User: What chemical problem does this site on an ArsR family transcriptional regulator from Actinomycetes pose for a nanobody?

Model: It mixes nonpolar side chains, including tryptophans on β-strands, with loops bearing acidic groups. A binder has to cover the greasy parts without stranding polar atoms that would otherwise bond to water. The structures here are models, so every effect on binding is a prediction rather than a measurement.

User: The target sequence is: MTAATPFGPREFQLVLLRRMADHQPDLVEDARRELSATLAEMREANRRWQAMVRAPRGRGSLRRYRSVLGEPETSLRRTVGDLECDALLWPVPLWPELRFEVMAGPGGAVWNEWLVRAPGAPAPALRTLGDLRPWSCTVDEVARAFAPARPMEGSAPTRWALAITAPATAQDSARATAQDSGPAASQGSATAAAPAAGEPRIAEFTWGLFQRLLPR

The starting nanobody is: QVQLVESGGGLVQAGDSLRLSCAASGRISSNYIIAWFRQAPGKEREFVAAIFWSDGTTYYADSVRGRFTISKDNAKNTVNLRMNSLKSEDTAIYYCAALNIGFFPGLTEDENYLYWGQGTQVTVSS

Predicted complex (target, then binder):
Amino acid sequence: MTAATPFGPREFQLVLLRRMADHQPDLVEDARRELSATLAEMREANRRWQAMVRAPRGRGSLRRYRSVLGEPETSLRRTVGDLECDALLWPVPLWPELRFEVMAGPGGAVWNEWLVRAPGAPAPALRTLGDLRPWSCTVDEVARAFAPARPMEGSAPTRWALAITAPATAQDSARATAQDSGPAASQGSATAAAPAAGEPRIAEFTWGLFQRLLPR
Amino acid sequence: QVQLVESGGGLVQAGDSLRLSCAASGRISSNYIIAWFRQAPGKEREFVAAIFWSDGTTYYADSVRGRFTISKDNAKNTVNLRMNSLKSEDTAIYYCAALNIGFFPGLTEDENYLYWGQGTQVTVSS
């Protein structure tokens, strides 16, 4: 087809999905089918996005994102270190509890673009590594739930990795509980052991959305 | 992956100026913040200055504001720290470090920086 299709919410969602296919091919296929899109349409949406927002001279500005995505649902102020920055948020129908956030520095240049929890939406309950399911949580939520989390080099500009360690595990708690339920030794023997470091894992994110957990 | 190498340290007198350079090997994404930290003997490592690779926005610790200037050279893939009016309190090993903007735990917290150089010594004699 030589006539350009409009770039709208469907095309933007295909842009987000395109970079997730390597990690979650089955989920991406399901979402693409839900959007009634072909693989060729997904590639074309990504090409158009790059041409519209990532001009050769820079990352663009909030104005350019407005022209492509329309008026944002919400504006917020964010803090990077001690600097206050403006952020614009758009809904993403594939993930109704999330928003696509574009954050700009004091000079107006875009510093970040990622998926975040919608203001007022409840945070997911992340207590164990098993709670980390693809597309269910954001990089910020994982970093907070499994602090301290260490940033690691991602495989591409839109990809992030965090080194995280499971919190004191159910195994550690069960072990301590068994020692505590022992009659005379419960208080003395369990308290001498330093908490076992949980096995480190690498959490990977695309557009800030959790994709998978890898062993260290 | 980015490797960072500092240079330009040395012995100077109080009141002198000195310029440190941080050379990056590898691609610096526009998402990165490049910062200088310093560590004096027996003290914790402390933040000195940062520059946003994307647009050149700078940020300084209060102790160096007005005396130090951080800058970047995109063509040479370097970040420089010009240190004027040096004091004995500025004596330290100076480290170059890189942080990715997309993860926001804080600019001044050394544990959040992904890549570190080996450091260059600055000694300011009184």
């Amino acid at each position: 087809m030589t006539a350009a299709t409009p770039f709208g919410p469907r095309e933007f969602q295909l842009v987000l999905l395109r970079r997730m296919a390597d990690h979650q091919p089955d989920l991406v296929e399901d979402a693409r089918r839900e959007l009634s899109a072909t693989l060729a349409e997904m590639r074309e949406a990504n090409r158009r996005w790059q041409a519209m927002v990532r001009a050769p001279r820079g990352r663009g500005s909030l104005r350019r994102y407005r022209s492509v995505l329309g008026e944002p649902e919400t504006s917020l102020r964010r803090t990077v270190g001690d600097l206050e920055c403006d952020a614009l948020l758009w809904p993403v129908p594939l993930w109704p509890e999330l928003r696509f956030e574009v954050m700009a520095g004091p000079g107006g240049a875009v510093w970040n673009e990622w998926l975040v929890r919608a203001p007022g939406a409840p945070a997911p309950a992340l207590r164990t590594l098993g709670d980390l399911r693809p597309w269910s949580c954001t990089v910020d939520e994982v970093a907070r739930a499994f602090a301290p989390a260490r940033p690691m080099e991602g495989s591409a500009p839109t990809r992030w990795a965090l080194a995280i360690t499971a919190p004191a595990t159910a195994q550690d708690s069960a072990r301590a509980t068994a020692q505590d339920s022992g009659p005379a030794a419960s208080q003395g023997s369990a308290t001498a052991a330093a908490p076992a470091a949980g096995e480190p894992r690498i959490a990977e994110f695309t557009w800030g959305l959790f994709q998978r957990l890898l062993p260290r | 992956q980015v490797q960072l190498v500092e240079s330009g340290g040395g012995l100077v007198q109080a009141g002198d100026s000195l310029r440190l350079s941080c050379a990056a090997s590898g691609r610096i994404s526009s998402n990165y913040i490049i910062a200088w930290f310093r560590q004096a003997p027996g003290k914790e490592r402390e933040f000195v200055a940062a520059i946003f690779w994307s647009d050149g926005t700078t940020y300084y610790a209060d102790s160096v504001r007005g005396r130090f200037t951080i800058s970047k050279d995109n063509a040479k893939n370097t970040v420089n720290l010009r240190m004027n009016s040096l004091k004995s309190e500025d004596t330290a090993i100076y480290y170059c470090a890189a942080l990715n903007i997309g993860f926001f735990p804080g600019l001044t917290e050394d544990e959040n920086y992904l890549y570190w150089g080996q450091g260059t010594q600055v000694t300011v004699s009184s």

How do they meet?

Model: Numbering runs sequentially along each chain, without an antibody scheme. In the model, the binder's CDR2 loop covers target Val80, Leu83 and Trp111, while CDR3 reaches across to target Pro151, Glu153 and Trp160. Each candidate is compared with the template, meaning the best design so far.

User: Evaluate how the binder edits Ile33→Asn + Tyr59→Gly compare with the starting template.

Model: They probably underperform it. Binder Tyr59 in CDR2 hydrogen-bonds to target Asp82 and touches Leu83, whereas Ile33 in CDR1 has no stable target contact. The candidate cannot be placed reliably. Glycine removes a contacting side chain and asparagine might disturb the fold, but their effects cannot be separated.

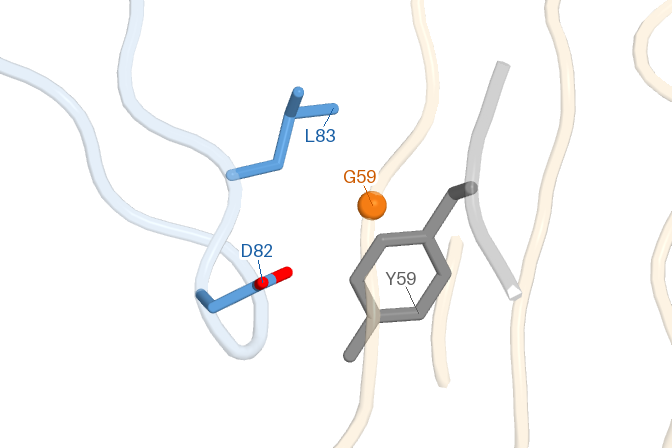
Tyr59→Gly beside target Asp82 and Leu83, with the old side chain gray, the new one orange and target residues blue. Each close-up shows one of several predicted models, with close polar atoms joined by dashes; some don't hold up in repeat predictions, and the text doesn't count them.

User: Is Phe52→Leu an upgrade?

Model: No, it's a predicted downgrade. The binder's Phe52 ring, in CDR2, lies against target Val80, Leu83 and Trp111, and with leucine no dependable pose emerges. Being hydrophobic seems insufficient here: the patch may need the broad, flat face of a ring.

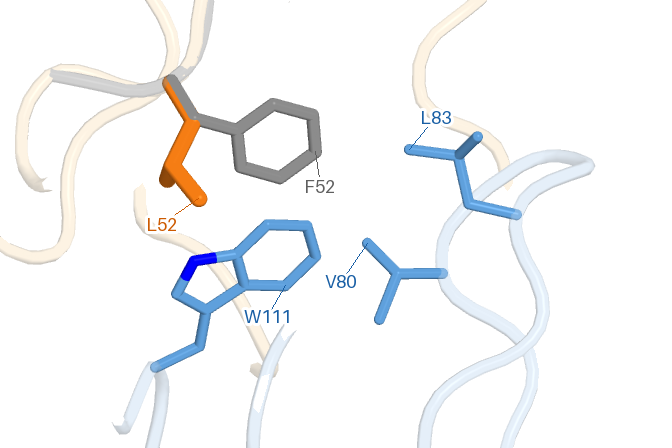
Phe52→Leu laid onto the earlier pose, with target Val80, Leu83 and Trp111.

User: Is the Asp55→Leu version a better binder?

Model: No, it's expected to be poorer. Binder Asp55 in CDR2 touches target Ala109 and hydrogen-bonds to Trp111. Leucine is similar in size but cannot make that bond, which may be why its placement becomes uncertain.

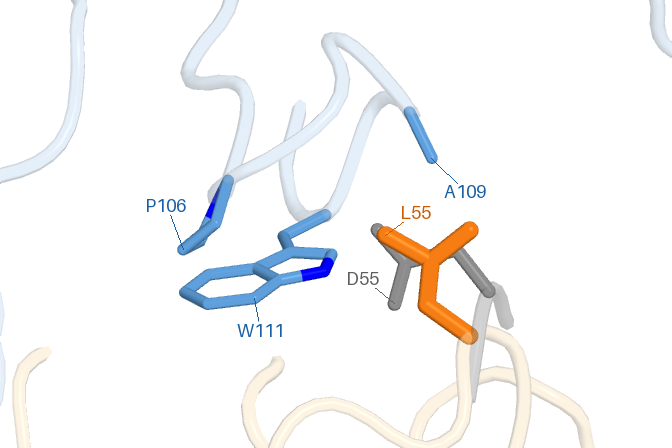
Asp55→Leu near target Pro106, Ala109 and Trp111.

User: Would Phe104→Tyr count as affinity-maturing?

Model: No, it erodes predicted affinity. Binder Phe104 in CDR3 rests on target Val80, and the tyrosine candidate has no convincing pose. A hydroxyl is costly to bury without a partner, so this one may be unwelcome in nonpolar surroundings.

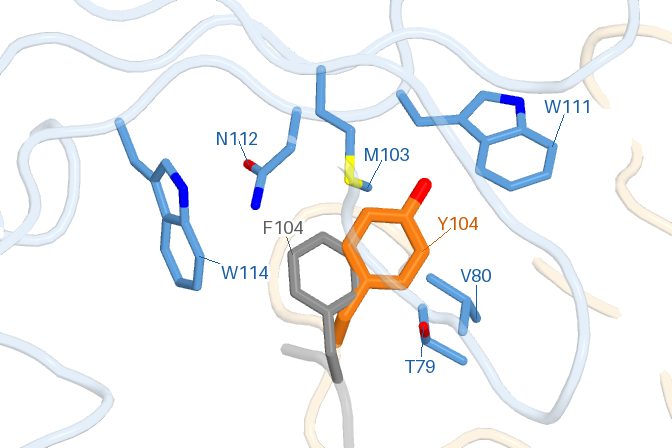
Phe104→Tyr near target Val80, Met103, Trp111 and Trp114.

User: Is Leu114→Ile worth pursuing?

Model: Yes, it's predicted to bind better, and it enters the template. Both side chains at this CDR3 position touch target Pro151 and Met152, so the contacts don't explain the gain. Branching closer to the backbone might subtly improve the fit.

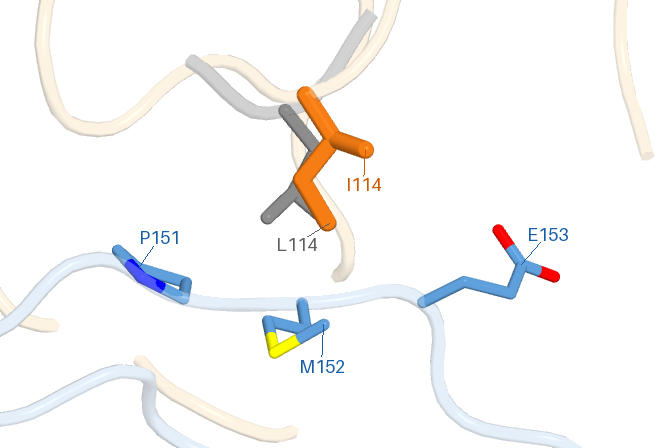
Leu114→Ile beside target Pro151, Met152 and Glu153.

User: Evaluate Tyr113→Asn against the updated template.

Model: It probably matches the template, which keeps its tyrosine. Binder Tyr113 in CDR3 has no lasting target contact, and asparagine only grazes target Val80, in a different pose. Neither appears to contribute much directly.

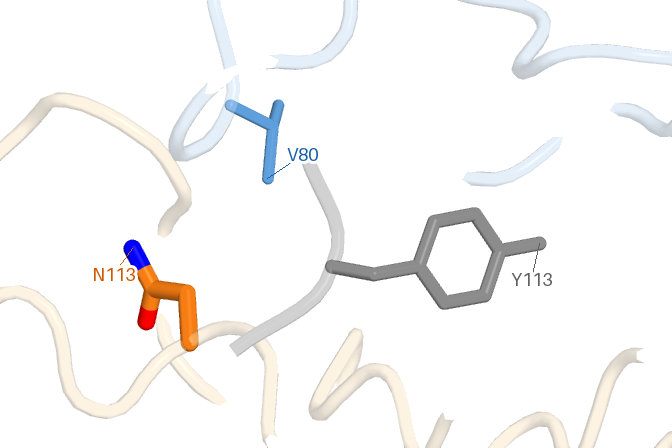
Tyr113→Asn near target Val80, with the old binder laid onto the new pose.

User: Is Asp55→Tyr + Phe103→Ile an upgrade?

Model: No, it's a large predicted downgrade, with no trustworthy pose. In this template, binder Asp55 touches target Ala109, while Phe103 in CDR3 nestles among target Val139, Ala143, Pro151, Trp160 and Leu162. Tyrosine could crowd the first spot and isoleucine could underfill the second, but either or both may be responsible.

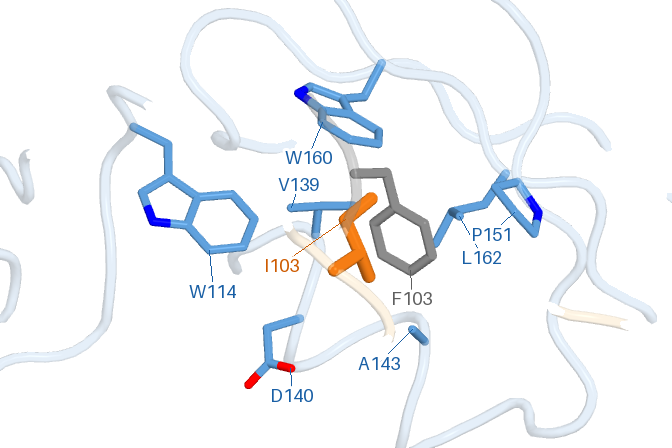
Phe103→Ile among target Val139, Ala143, Pro151, Trp160 and Leu162.

User: Does Ser29→Tyr + Tyr59→Leu make a better binder?

Model: Yes, the predictions rate it better, and both edits carry forward. In CDR1, binder Ser29 has no steady partner, but tyrosine reaches target Pro157, and aromatic rings often stack well on proline. Binder Leu59 keeps contact with target Asp82 and Leu83 while giving up Gly81 and a hydrogen bond to the Asp82 backbone.

The pose also shifts. Binder Phe103 trades target Pro151 for Trp114, binder Thr57 leaves target Pro106, and binder Ile101 leaves target Trp111. The credit belongs to the pair of edits, though tyrosine at 59 is evidently dispensable in this combination.

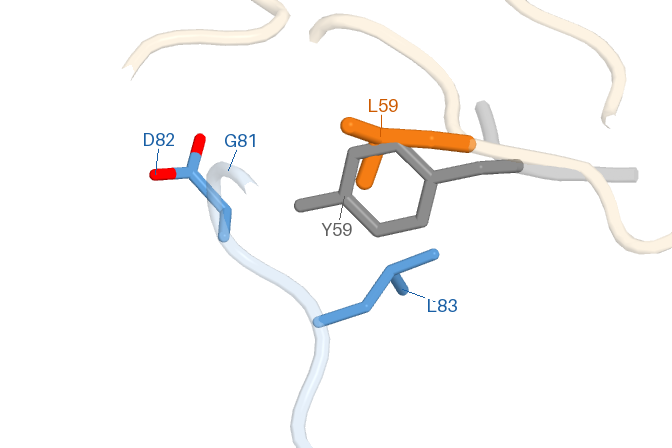
Tyr59→Leu beside target Gly81, Asp82 and Leu83.

User: Would Ile101→Val mature affinity?

Model: No, computed affinity stays about flat, so isoleucine remains. Binder Ile101 in CDR3 touches target Pro151 and Trp160, whereas the shorter valine only brushes target Trp111 and Asn112. Binder Leu59 also loses target Leu83. The contacts alone don't explain why this costs so little.

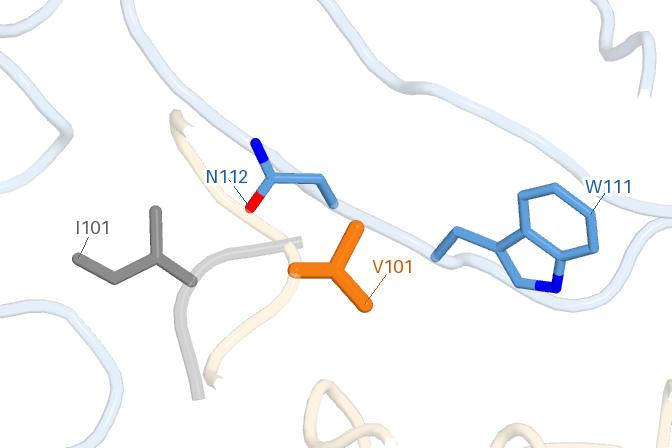
Ile101→Val near target Trp111 and Asn112, with the old binder laid onto the new pose.

User: Is Phe52→Tyr worth pursuing?

Model: No, it's modelled to bind far worse. Binder Phe52 still sits against target Val80, Leu83 and Trp111, and adding a hydroxyl leaves the pose unresolved. Taken with the leucine result, this suggests a snug, nonpolar spot that wants a ring but has no room or partner for an oxygen at its tip.

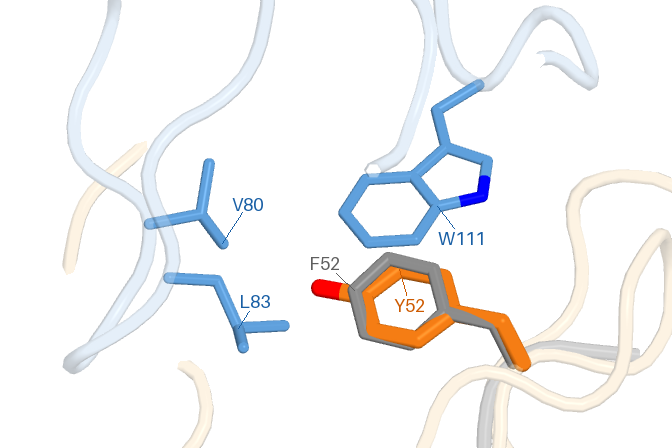
Phe52→Tyr beside target Val80, Leu83 and Trp111.

User: Evaluate Ile114→Val against the template.

Model: It probably performs about the same, and Ile114 stays. Both binder residues touch target Pro151, Met152 and Glu153. Valine shares isoleucine's β-branch and leucine doesn't, so shape near the backbone may matter more than length.

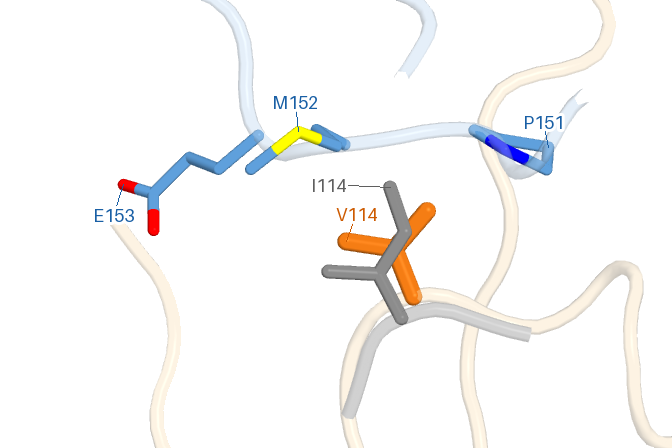
Ile114→Val beside target Pro151, Met152 and Glu153.

User: Is Pro105→Leu an upgrade?

Model: Yes, it's a predicted upgrade and joins the template. Binder Pro105 in CDR3 makes a backbone-to-backbone hydrogen bond with target Gly81, while leucine instead leans on target Pro151. Binder Phe103 loses target Trp114, and binder Tyr115 loses its hydrogen bond to target Glu153. New nonpolar contact, or a loop freed from proline's constraint, may outweigh those losses.

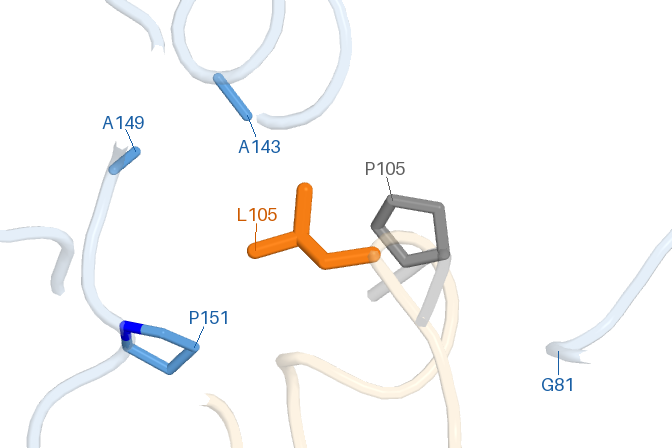
Pro105→Leu near target Gly81, Ala143, Ala149 and Pro151.

User: Is the Asp55→Gln + Tyr115→Phe version a better binder?

Model: No, it's expected to be much poorer. Binder Gln55 keeps target Ala109 but loses aspartate's contact and hydrogen bond with Trp111. In CDR3, Phe115 touches target Glu153 just as tyrosine does, though binder Gln1 loses contact with that glutamate. Trouble at position 55 would fit the earlier leucine result, but the missing hydroxyl at 115 could also contribute.

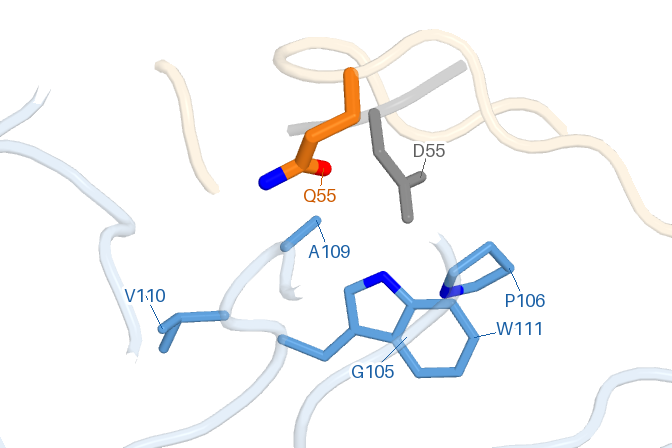
Asp55→Gln near target Pro106, Ala109 and Trp111.

User: Would Phe103→Trp be affinity-maturing?

Model: No, predicted affinity is roughly unchanged, and phenylalanine stays. Binder Phe103 is now modelled against target Val80, Met103 and Asn112, a different neighborhood from before. Tryptophan keeps those partners and adds target Trp114, while binder Tyr115 regains its hydrogen bond to target Glu153. The larger ring seems to fit, but extra contacts need not bring a net benefit.

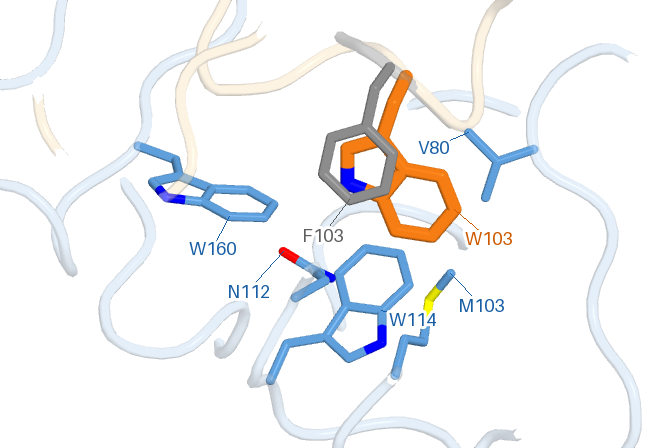
Phe103→Trp among target Val80, Met103, Asn112, Trp114 and Trp160.

User: Is Asn100→Gln worth pursuing?

Model: Yes, it's predicted to bind better and becomes the template. Binder Asn100 in CDR3 has no consistent target contact. Glutamine, one methylene longer, hydrogen-bonds to the backbone of target Arg159 and lies against Trp160. Binder Ile101 gains target Met103 and a backbone hydrogen bond to Trp160, and binder Tyr29 adds target Ala156. The extra reach plausibly anchors this stretch of the loop.

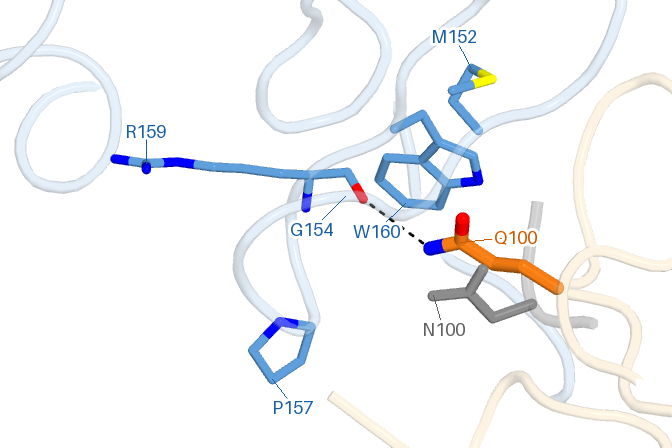
Asn100→Gln near target Pro157, Arg159 and Trp160.

User: Evaluate Ile101→Leu against the template.

Model: It probably underperforms, so isoleucine is retained. Binder Ile101 touches target Met103, Trp111 and Asn112 and bonds through its backbone to Trp160. Leucine keeps only Trp111. Binder Asn31 gains a hydrogen bond to target Asn112, and binder Phe103 swaps target Arg144 for Trp114, apparently without compensating. Since valine is tolerated in an earlier template, β-branching may help set the backbone here.

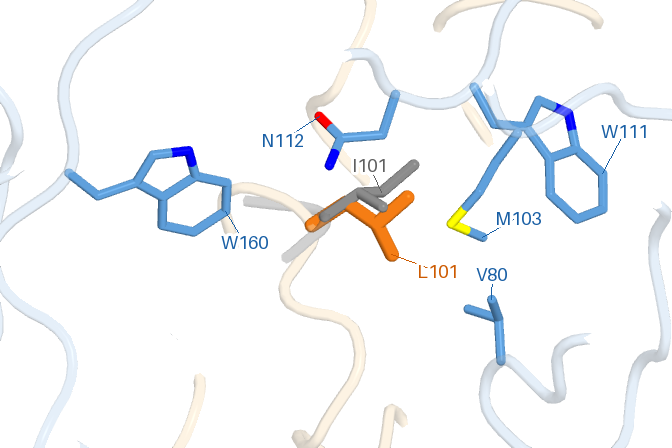
Ile101→Leu among target Met103, Trp111, Asn112 and Trp160.

User: Which design comes out best overall?

Model: The one carrying Ser29→Tyr + Tyr59→Leu + Asn100→Gln + Pro105→Leu + Leu114→Ile. It is predicted to bind far better than the start, with a confidently modelled interface.

Its sequence is: QVQLVESGGGLVQAGDSLRLSCAASGRIYSNYIIAWFRQAPGKEREFVAAIFWSDGTTLYADSVRGRFTISKDNAKNTVNLRMNSLKSEDTAIYYCAALQIGFFLGLTEDENYIYWGQGTQVTVSS

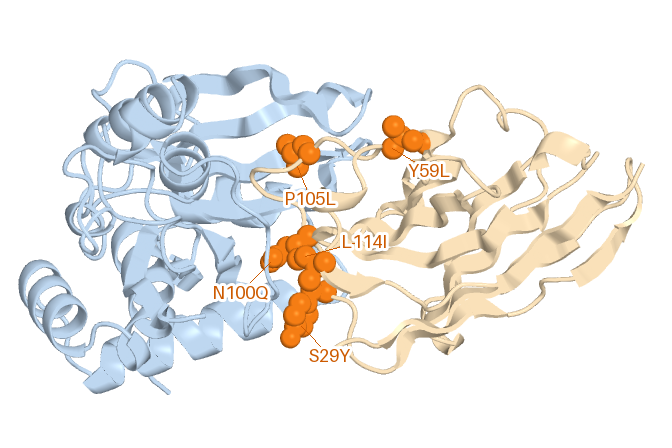
The final complex, with the target pale blue, the binder pale orange and side chains that differ from the start as orange spheres.

User: What does this target want from a binder?

Model: In CDR2, the predictions favor an unadorned aromatic ring, Phe52, against target Val80, Leu83 and Trp111, and a short hydrogen-bond acceptor, Asp55, at Trp111. Binder Thr57 and Leu59 flank that patch. In CDR1, Tyr29 covers target Ala156 and Pro157, though its benefit is seen only together with Leu59.

In CDR3, they favor Gln100 reaching the target's Arg159 backbone, and β-branched side chains at 101, by target Trp111, and at 114, by target Pro151 and Met152. Binder Tyr115 hydrogen-bonds to target Glu153. The loop's tip suits bulky nonpolar residues: Phe or Trp at 103, Phe104 and Leu105. Their partners vary between models and deserve less trust. In the final one, binder Phe103 meets target Asp140, Ala143 and Arg144, binder Phe104 meets target Ala149, Pro151 and Leu162, and binder Leu105 and Leu107 meet target Val80 and Gly81.

The predictions argue against adding a hydroxyl at binder positions 52 or 104, putting leucine at 52, 101 or 114, and giving up the hydrogen bond that Asp55 makes to target Trp111.